# A nanobody interface with Thalassospira Cse2

The target, CRISPR-associated protein Cse2 from Thalassospira: MTLTDIIPKLASHLGGLPLGDLAELRRQQVKGPGAPAFWRLASQYGFLHQPVEPWVAITKIMAILTPRAAQGDAGSLHSRSYPLGRALCDGGQSGWVSGANAMPVFSEARLARLIALPFNRRAEGLERAVRMIANKRDKNIGIDCFDIANLLLSDDPSHIQKLSKAYYGRLDAATNPKGN

The starting binder, a 126-residue nanobody: QVQLVESGGGLVQAGDSLRLSCAASGRKSYYFFMGWFRQALGKEREFVAVIEWYGGSTYYTDSVKGRFTISRDNAKNTVYLQMNSLKPEDTAVYYCARTLDFDTKRGRFPSDNVYWGQGTQVTVSS

Co-folded model of the target and the binder:
């Protein structure tokens, strides 16, 4: 199983987890040894032999973003069409207020601090960021969970650049919605 | 920055074996593929073999299955290509590559974010 296979399946499965298991994943320390619920996922979804630290952080962060409500007909947490950077700006909210006074849910100052972190501190910063949007997001709007995985698995600058481009693209569209 | 240094190319006869090596240095990642592509004169660069670094899953183009074996040494940060039963059709410049993701169904990289070595020539005479 490759990353392209693992992330969408993991996102879908988290939505169906018992609330106790979901809470267990959320309580993990990002540099900790992994909770029992983590190891069951690692066995089931083919990351048992992958480096533990980043995958504990991935499962924790995705679990924080996963709604606690029982699964209805809502889609997966994961959607390739909604970059994480956009969600940090508008909170993943369909009703986010636009206009000249649009205010990002995750402030520009907070984004600047996140993107300035060294790679080995990125998980802590990303956890704080997603906690600011988790209870505000529209449950029917997925987030690109490859952005989460890529940020935690790779220090390539392109992942931070993608985050910033999506964030400021959303902010610019909100503050300048009409060309005329 | 990732640097990739290939070695082990050369001139051999059909039926011979060669072992290519590629040592990686620089930027670290928790998830990546490493492997080999080749380019024959006048042709497009084509996929040969790739290994998912930590999981150990291997993928080969059909024309090399059963003859070529990819492996890695985690401690040396090195990927190897053991090429057995070489054919004149295997003549090419062989490039080491490293990437975050690989499309196993299409035998190509889904993005342009790929690190390449300088290449090593393999020539198989009949």

The site brings together the target's N terminus, the stretch around Q50 and P51, F119, and a helix ending at L153 that leads into an acidic loop (S154, D155, D156). The binder's CDR1 supplies most of the starting contacts, with Y30 and Y31 against target L153 and R27 paired with target D155. Numbering is sequential along each chain and follows no antibody scheme.

Nothing here is measured: structures and binding effects are all computational predictions.

## CDR1 beside target L3 and Q50

The sequence containing Y31L and Y59L is predicted to bind more loosely than the starting design. Binder Y31 lies against target L3, Q50 and L153 and hydrogen-bonds to the L3 backbone, while binder Y59 only grazes target T2. A leucine side chain cannot make that bond, but the variant has no reliable pose, and neither mutation can be blamed alone.

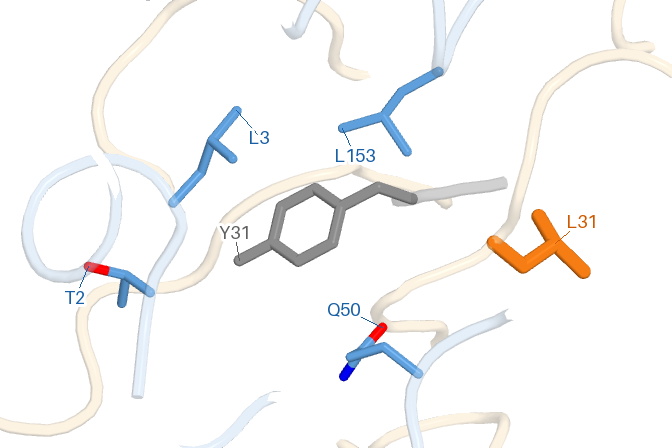
Y31L near target T2, L3, Q50 and L153, with the old side chain gray, the new one orange and target residues blue. In every panel, a dashed line is a polar contact in that particular model; the text counts only contacts that most of the models share.

For the R27M and Y31K variant, predicted binding deteriorates sharply. Methionine cannot keep binder R27's salt bridge to target D155, and lysine puts a charge where the Y31 ring met target leucines. Either could be costly, and no dependable complex emerges to distinguish them.

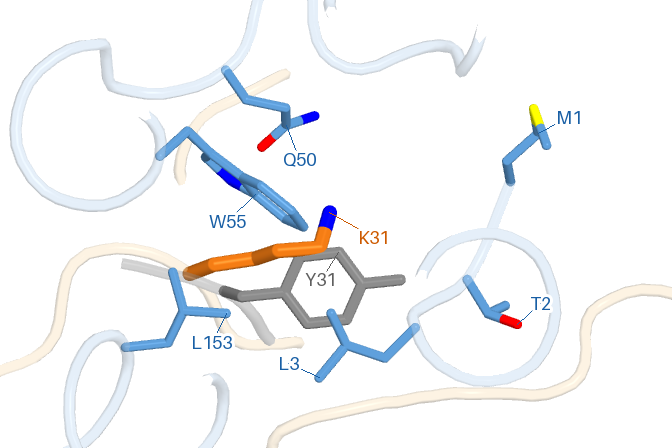
Y31K with target L3, Q50, W55 and L153.

Grafting Y31N alone onto the starting design greatly loosens its modelled grip. The pose is uncertain, but this time the loss belongs to one position. Asparagine is probably too short and polar to cover target L3 and L153 while reaching the L3 backbone.

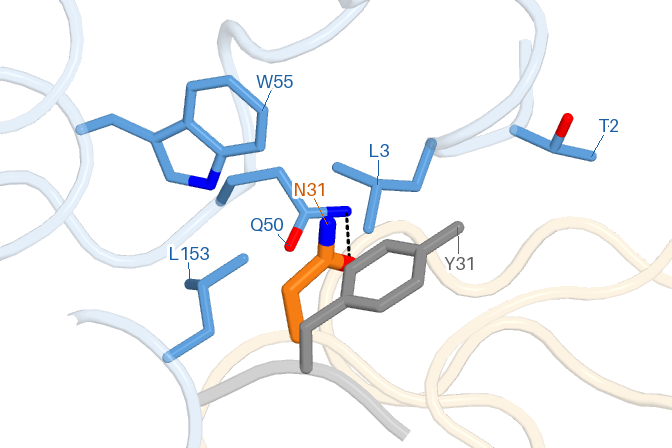
Y31N with target T2, L3, Q50, W55 and L153.

## The acidic loop and the patch around target P54

The sequence containing S29D is predicted to bind far more tightly and becomes the best design so far. Binder S29 hydrogen-bonds to the backbone of target L153, whereas D29 rests against target S154 and hydrogen-bonds to it. Binder R27 also moves its salt bridge from target D155 to D156, giving up its bond to the D155 backbone, and binder N113 gains a hydrogen bond to target S158. Adding an acid beside an acidic loop looks unpromising, so local hydrogen-bond geometry may matter more here than net charge.

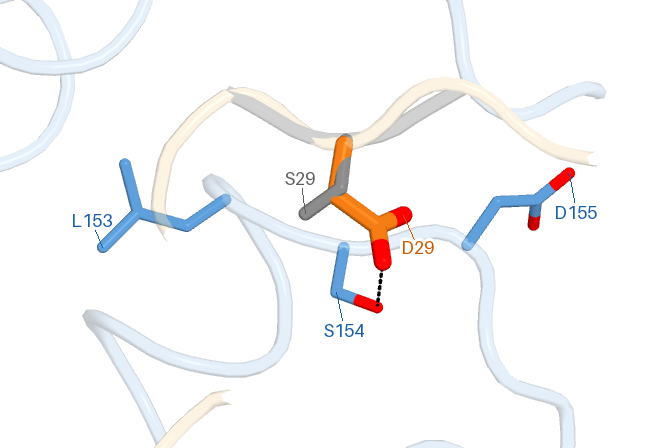
S29D beside target L153, S154 and D155.

For the Y30L variant, binding is expected to stay about the same, and Y30 is retained. Binder Y30 covers target P51, P54, F119 and L153, with a backbone-to-backbone hydrogen bond to L153. Leucine keeps all of this except P51, while binder Y31 picks up target W55 and binder D101 engages target L3. This nonpolar patch apparently does not require an aromatic ring.

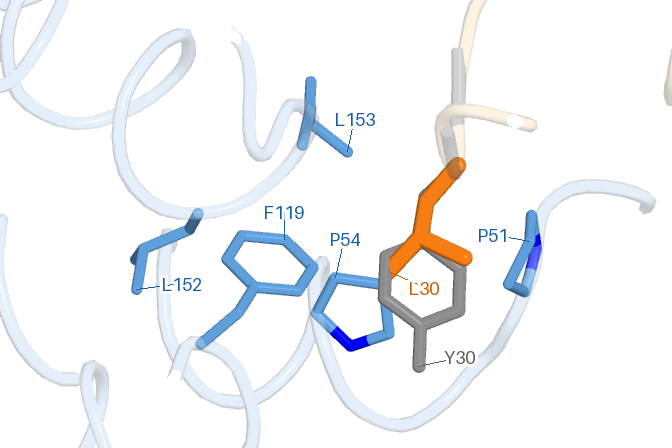
Y30L among target P51, P54, F119, L152 and L153.

Grafting Y30I and L100Y onto the best design so far severely loosens its predicted grip, leaving no trustworthy pose. Isoleucine branches close to the backbone and might disturb the main-chain bond to target L153. Tyrosine might crowd the spot where binder L100 meets target N150. The two effects cannot be separated.

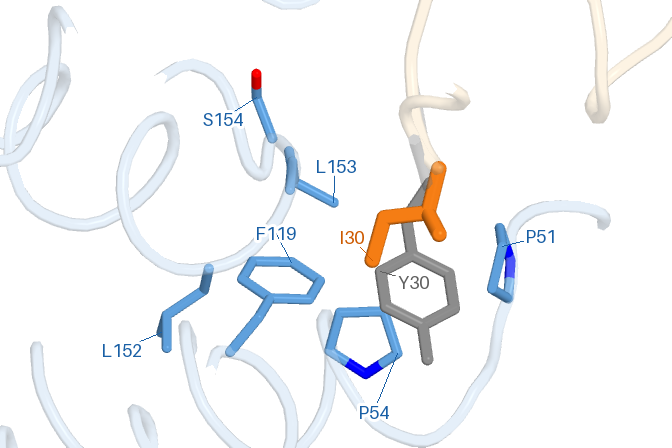
Y30I with target P51, P54, F119 and L152 through S154.

## CDR2 and CDR3 around target P51 and the N terminus

The sequence containing Y54N is predicted to bind more loosely. Binder Y54 in CDR2 lies against target P51, whereas asparagine only brushes Q50 and P51. Aromatic rings pack well on proline, and losing that contact seems to outweigh the new ones between binder D101 and target L3.

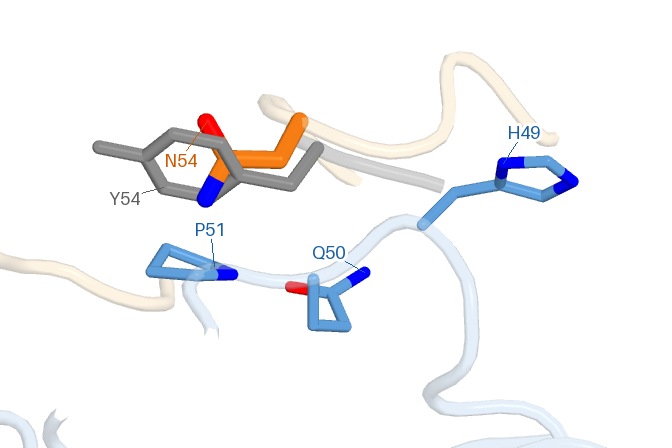
Y54N beside target H49, Q50 and P51.

For the T104P and R106D variant, computed binding is essentially unchanged, and neither mutation is kept. In CDR3, proline settles against target T2, which threonine hardly reached, while position 106 has no lasting contact with either charge. Binder K105 gains a salt bridge to target D5, yet these additions bring no clear net benefit.

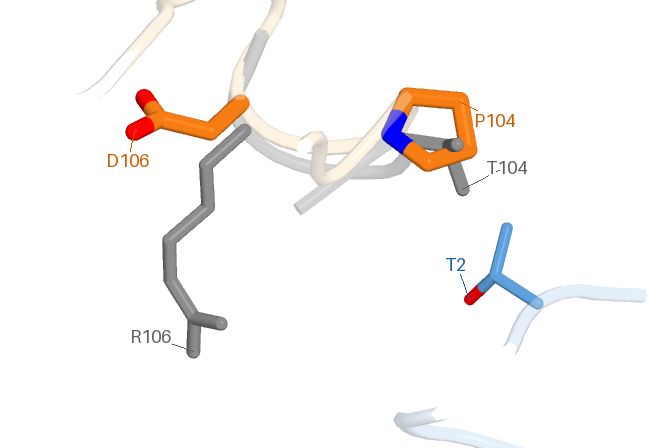
T104P and R106D, with target T2.

Grafting T99S onto the best design so far improves its modelled grip, and the mutation is carried forward with S29D. Neither threonine nor serine holds a contact with the target. Elsewhere, binder Y31 gains a hydrogen bond to the backbone of target M1, and binder D101 packs against target L3 and bonds to its backbone. Removing a methyl group may let CDR3 settle differently, though the contacts do not establish the cause.

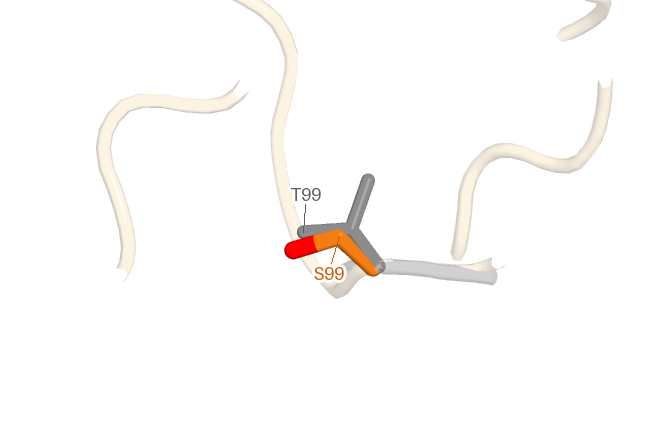
T99S, with no target residue near enough to draw.

## CDR1 from target D156 to the N terminus

The sequence containing R27L and Y59K is predicted to bind more loosely than the S29D, T99S design. Leucine loses binder R27's packing on target D155 and D156 and its salt bridge to D156. Lysine loses binder Y59's faint touch on target M1 and T2. Other contacts shift both ways: binder S57 gains a bond to the target's N-terminal backbone, for example, while Y31 and D101 lose bonds there. The missing salt bridge is a plausible cause, but it is not isolated.

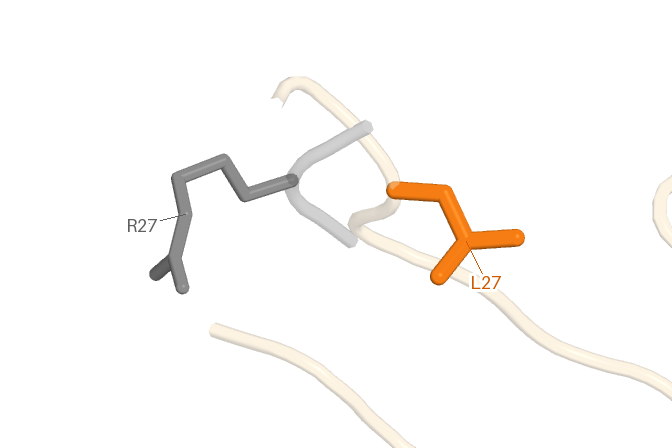
R27L, with the old binder laid onto the new pose and no target residue near enough to draw.

For the Y30N and Y31E variant, predicted binding deteriorates greatly, and the binder cannot be placed with confidence. Both rings around target L153 give way to smaller polar side chains, one of them charged. These probably give up water at too high a cost to sit on a surface rich in leucine and proline.

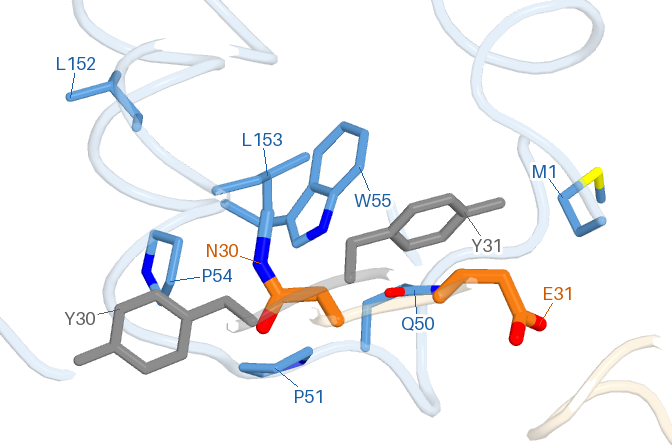
Y30N and Y31E with target M1, Q50, P51, P54, W55, L152 and L153.

Grafting Y30L onto the best design so far, which now includes S99, leaves its computed grip about the same, so Y30 stays. Leucine again releases target P51 but holds P54, F119, L153 and the backbone bond. Binder Y59 gains a hydrogen bond to the backbone of target M1 without evident advantage.

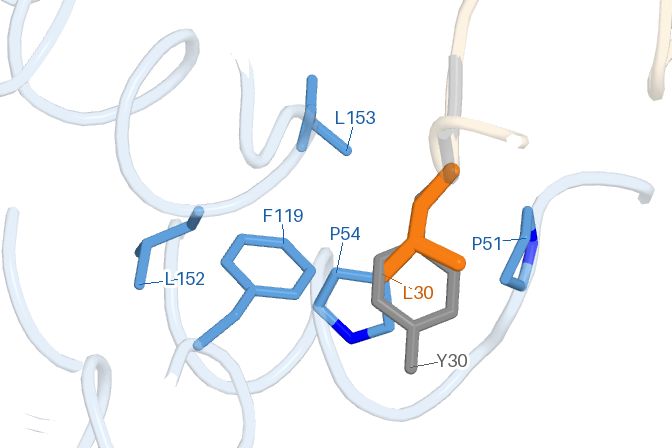
Y30L facing target P51, P54, F119, L152 and L153.

The sequence containing Y31R is predicted to bind more loosely. Arginine is long enough to keep the packing on target L3 and L153 and the bond to the M1 backbone. It trades packing on target Q50 for a hydrogen bond and loses the bond to the L3 backbone. A flexible, charged chain seems only a partial substitute for tyrosine's rigid ring and hydroxyl.

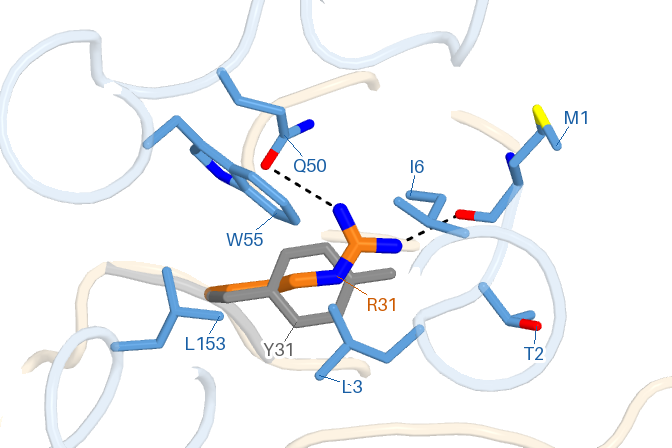
Y31R among target M1, L3, Q50, W55 and L153.

For the F32Y variant, binding is expected to remain much as before, and the mutation is not kept. Neither ring makes a stable contact with the target. Binder S57 and Y59 gain hydrogen bonds to the backbone of target M1, which suggests that extra bonds to this chain end are worth little in themselves.

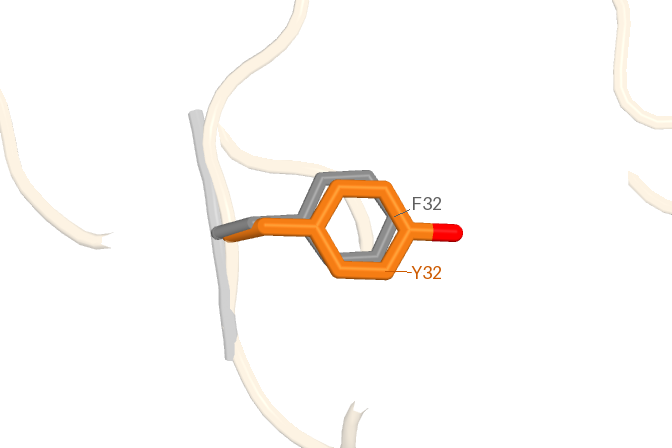
F32Y, with no target residue within drawing distance.

## CDR1 around target L153 and S154

Grafting Y30M onto the best design so far leaves its predicted grip roughly unchanged, and Y30 is retained. Methionine reproduces tyrosine's contacts with target P51, P54, F119 and L153, including the backbone bond. As with leucine, a sizeable nonpolar side chain appears sufficient.

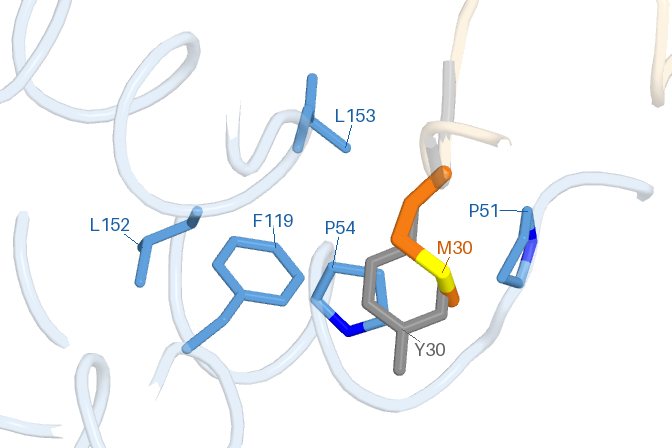
Y30M among target P51, P54, F119, L152 and L153.

The sequence containing Y30G and F102L is predicted to bind far more loosely and yields no reliable complex. Glycine removes the side chain that covers the patch around target P54 and makes the backbone more flexible. Binder F102 only skims target T2, so Y30G is the likelier cause, although neither mutation is tested alone.

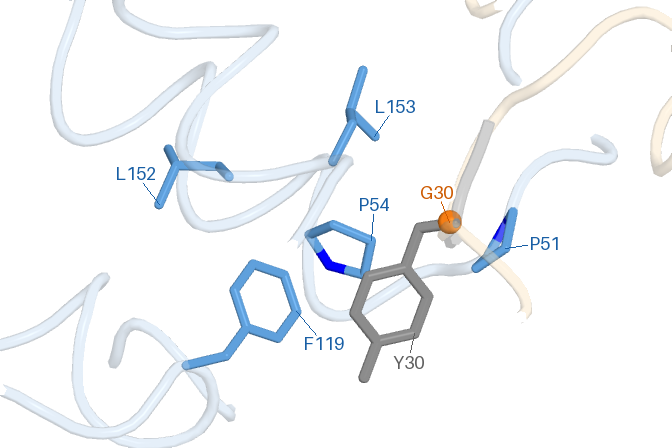
Y30G beside target P51, P54, F119, L152 and L153.

For the D29N variant, modelled binding deteriorates sharply. In the best design so far, binder D29 hydrogen-bonds to both target S154 and the D155 backbone, and asparagine keeps only the S154 contacts. Binder R27 swings back from target D156 to D155, and binder Y31 loses its bond to target M1. Since the two side chains are nearly the same size, the carboxylate itself seems to matter, perhaps by accepting hydrogen bonds that align CDR1 with the loop.

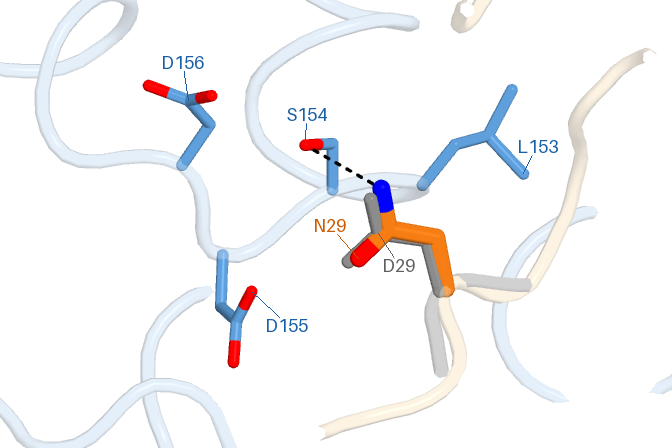
D29N beside target L153, S154, D155 and D156.

Grafting Y30L and F33V onto the best design so far improves its predicted grip, and both are kept. L30 again holds target P54, F119 and L153 without P51, while V33 gives up F33's contact with target T2. Binder Y59 now packs against T2 and bonds to the target M1 backbone, which binder Y31 releases, and binder L100 gains target S154. Y30L alone makes little difference in this background, so the gain points to F33V or to the pairing. The smaller valine may make room for Y59.

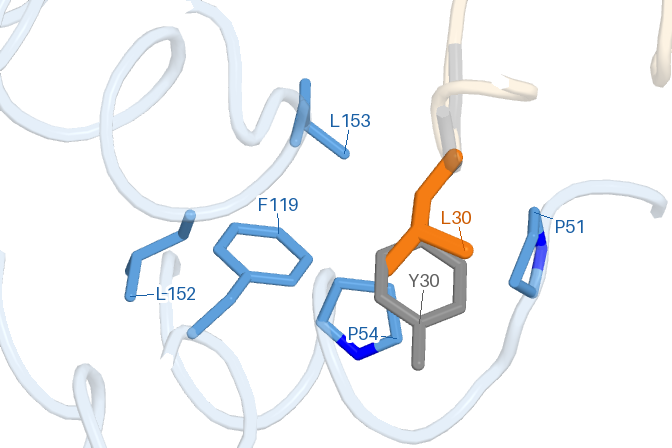
Y30L with target P51, P54, F119, L152 and L153.

## The whole interface

The best design overall carries S29D, Y30L, F33V and T99S. It is predicted to bind far more tightly than the start, with a confidently modelled interface.

Its sequence: QVQLVESGGGLVQAGDSLRLSCAASGRKDLYFVMGWFRQALGKEREFVAVIEWYGGSTYYTDSVKGRFTISRDNAKNTVYLQMNSLKPEDTAVYYCARSLDFDTKRGRFPSDNVYWGQGTQVTVSS

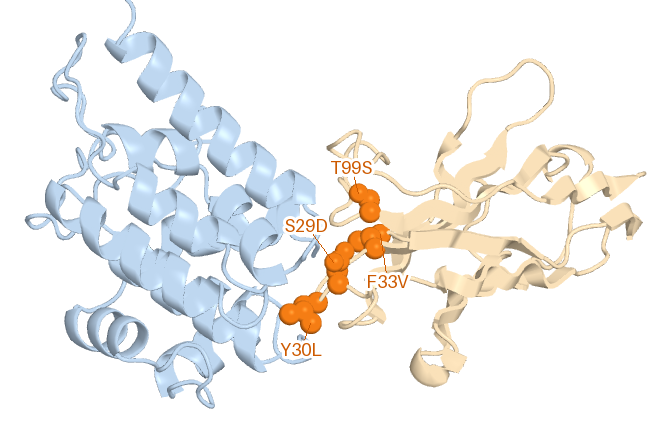
The final complex, with the target pale blue, the binder pale orange and side chains that differ from the start as orange spheres.

The predictions favor a binder anchored by CDR1 around target L153. Binder position 29 does best with aspartate facing target S154. Position 30 needs hydrophobic bulk and a backbone bond to target L153, which tyrosine, leucine and methionine all provide. Position 31 favors tyrosine, which combines packing with a bond to the backbone of target L3.

Around this core, the models favor an aromatic ring at binder position 54 against target P51 and, less certainly, arginine at 27 beside target D156. In CDR3, D101 hydrogen-bonds along target T2 to T4, while N113 and Y115 bond to target D156. Smaller side chains at binder position 99, and at 33 alongside L30, appear to help indirectly.

The predictions argue against neutralizing binder D29, putting a short polar or charged residue at 31, or replacing the ring at 54 with a small amide. Glycine, asparagine and isoleucine at 30 are also suspect, though each appears only alongside another mutation.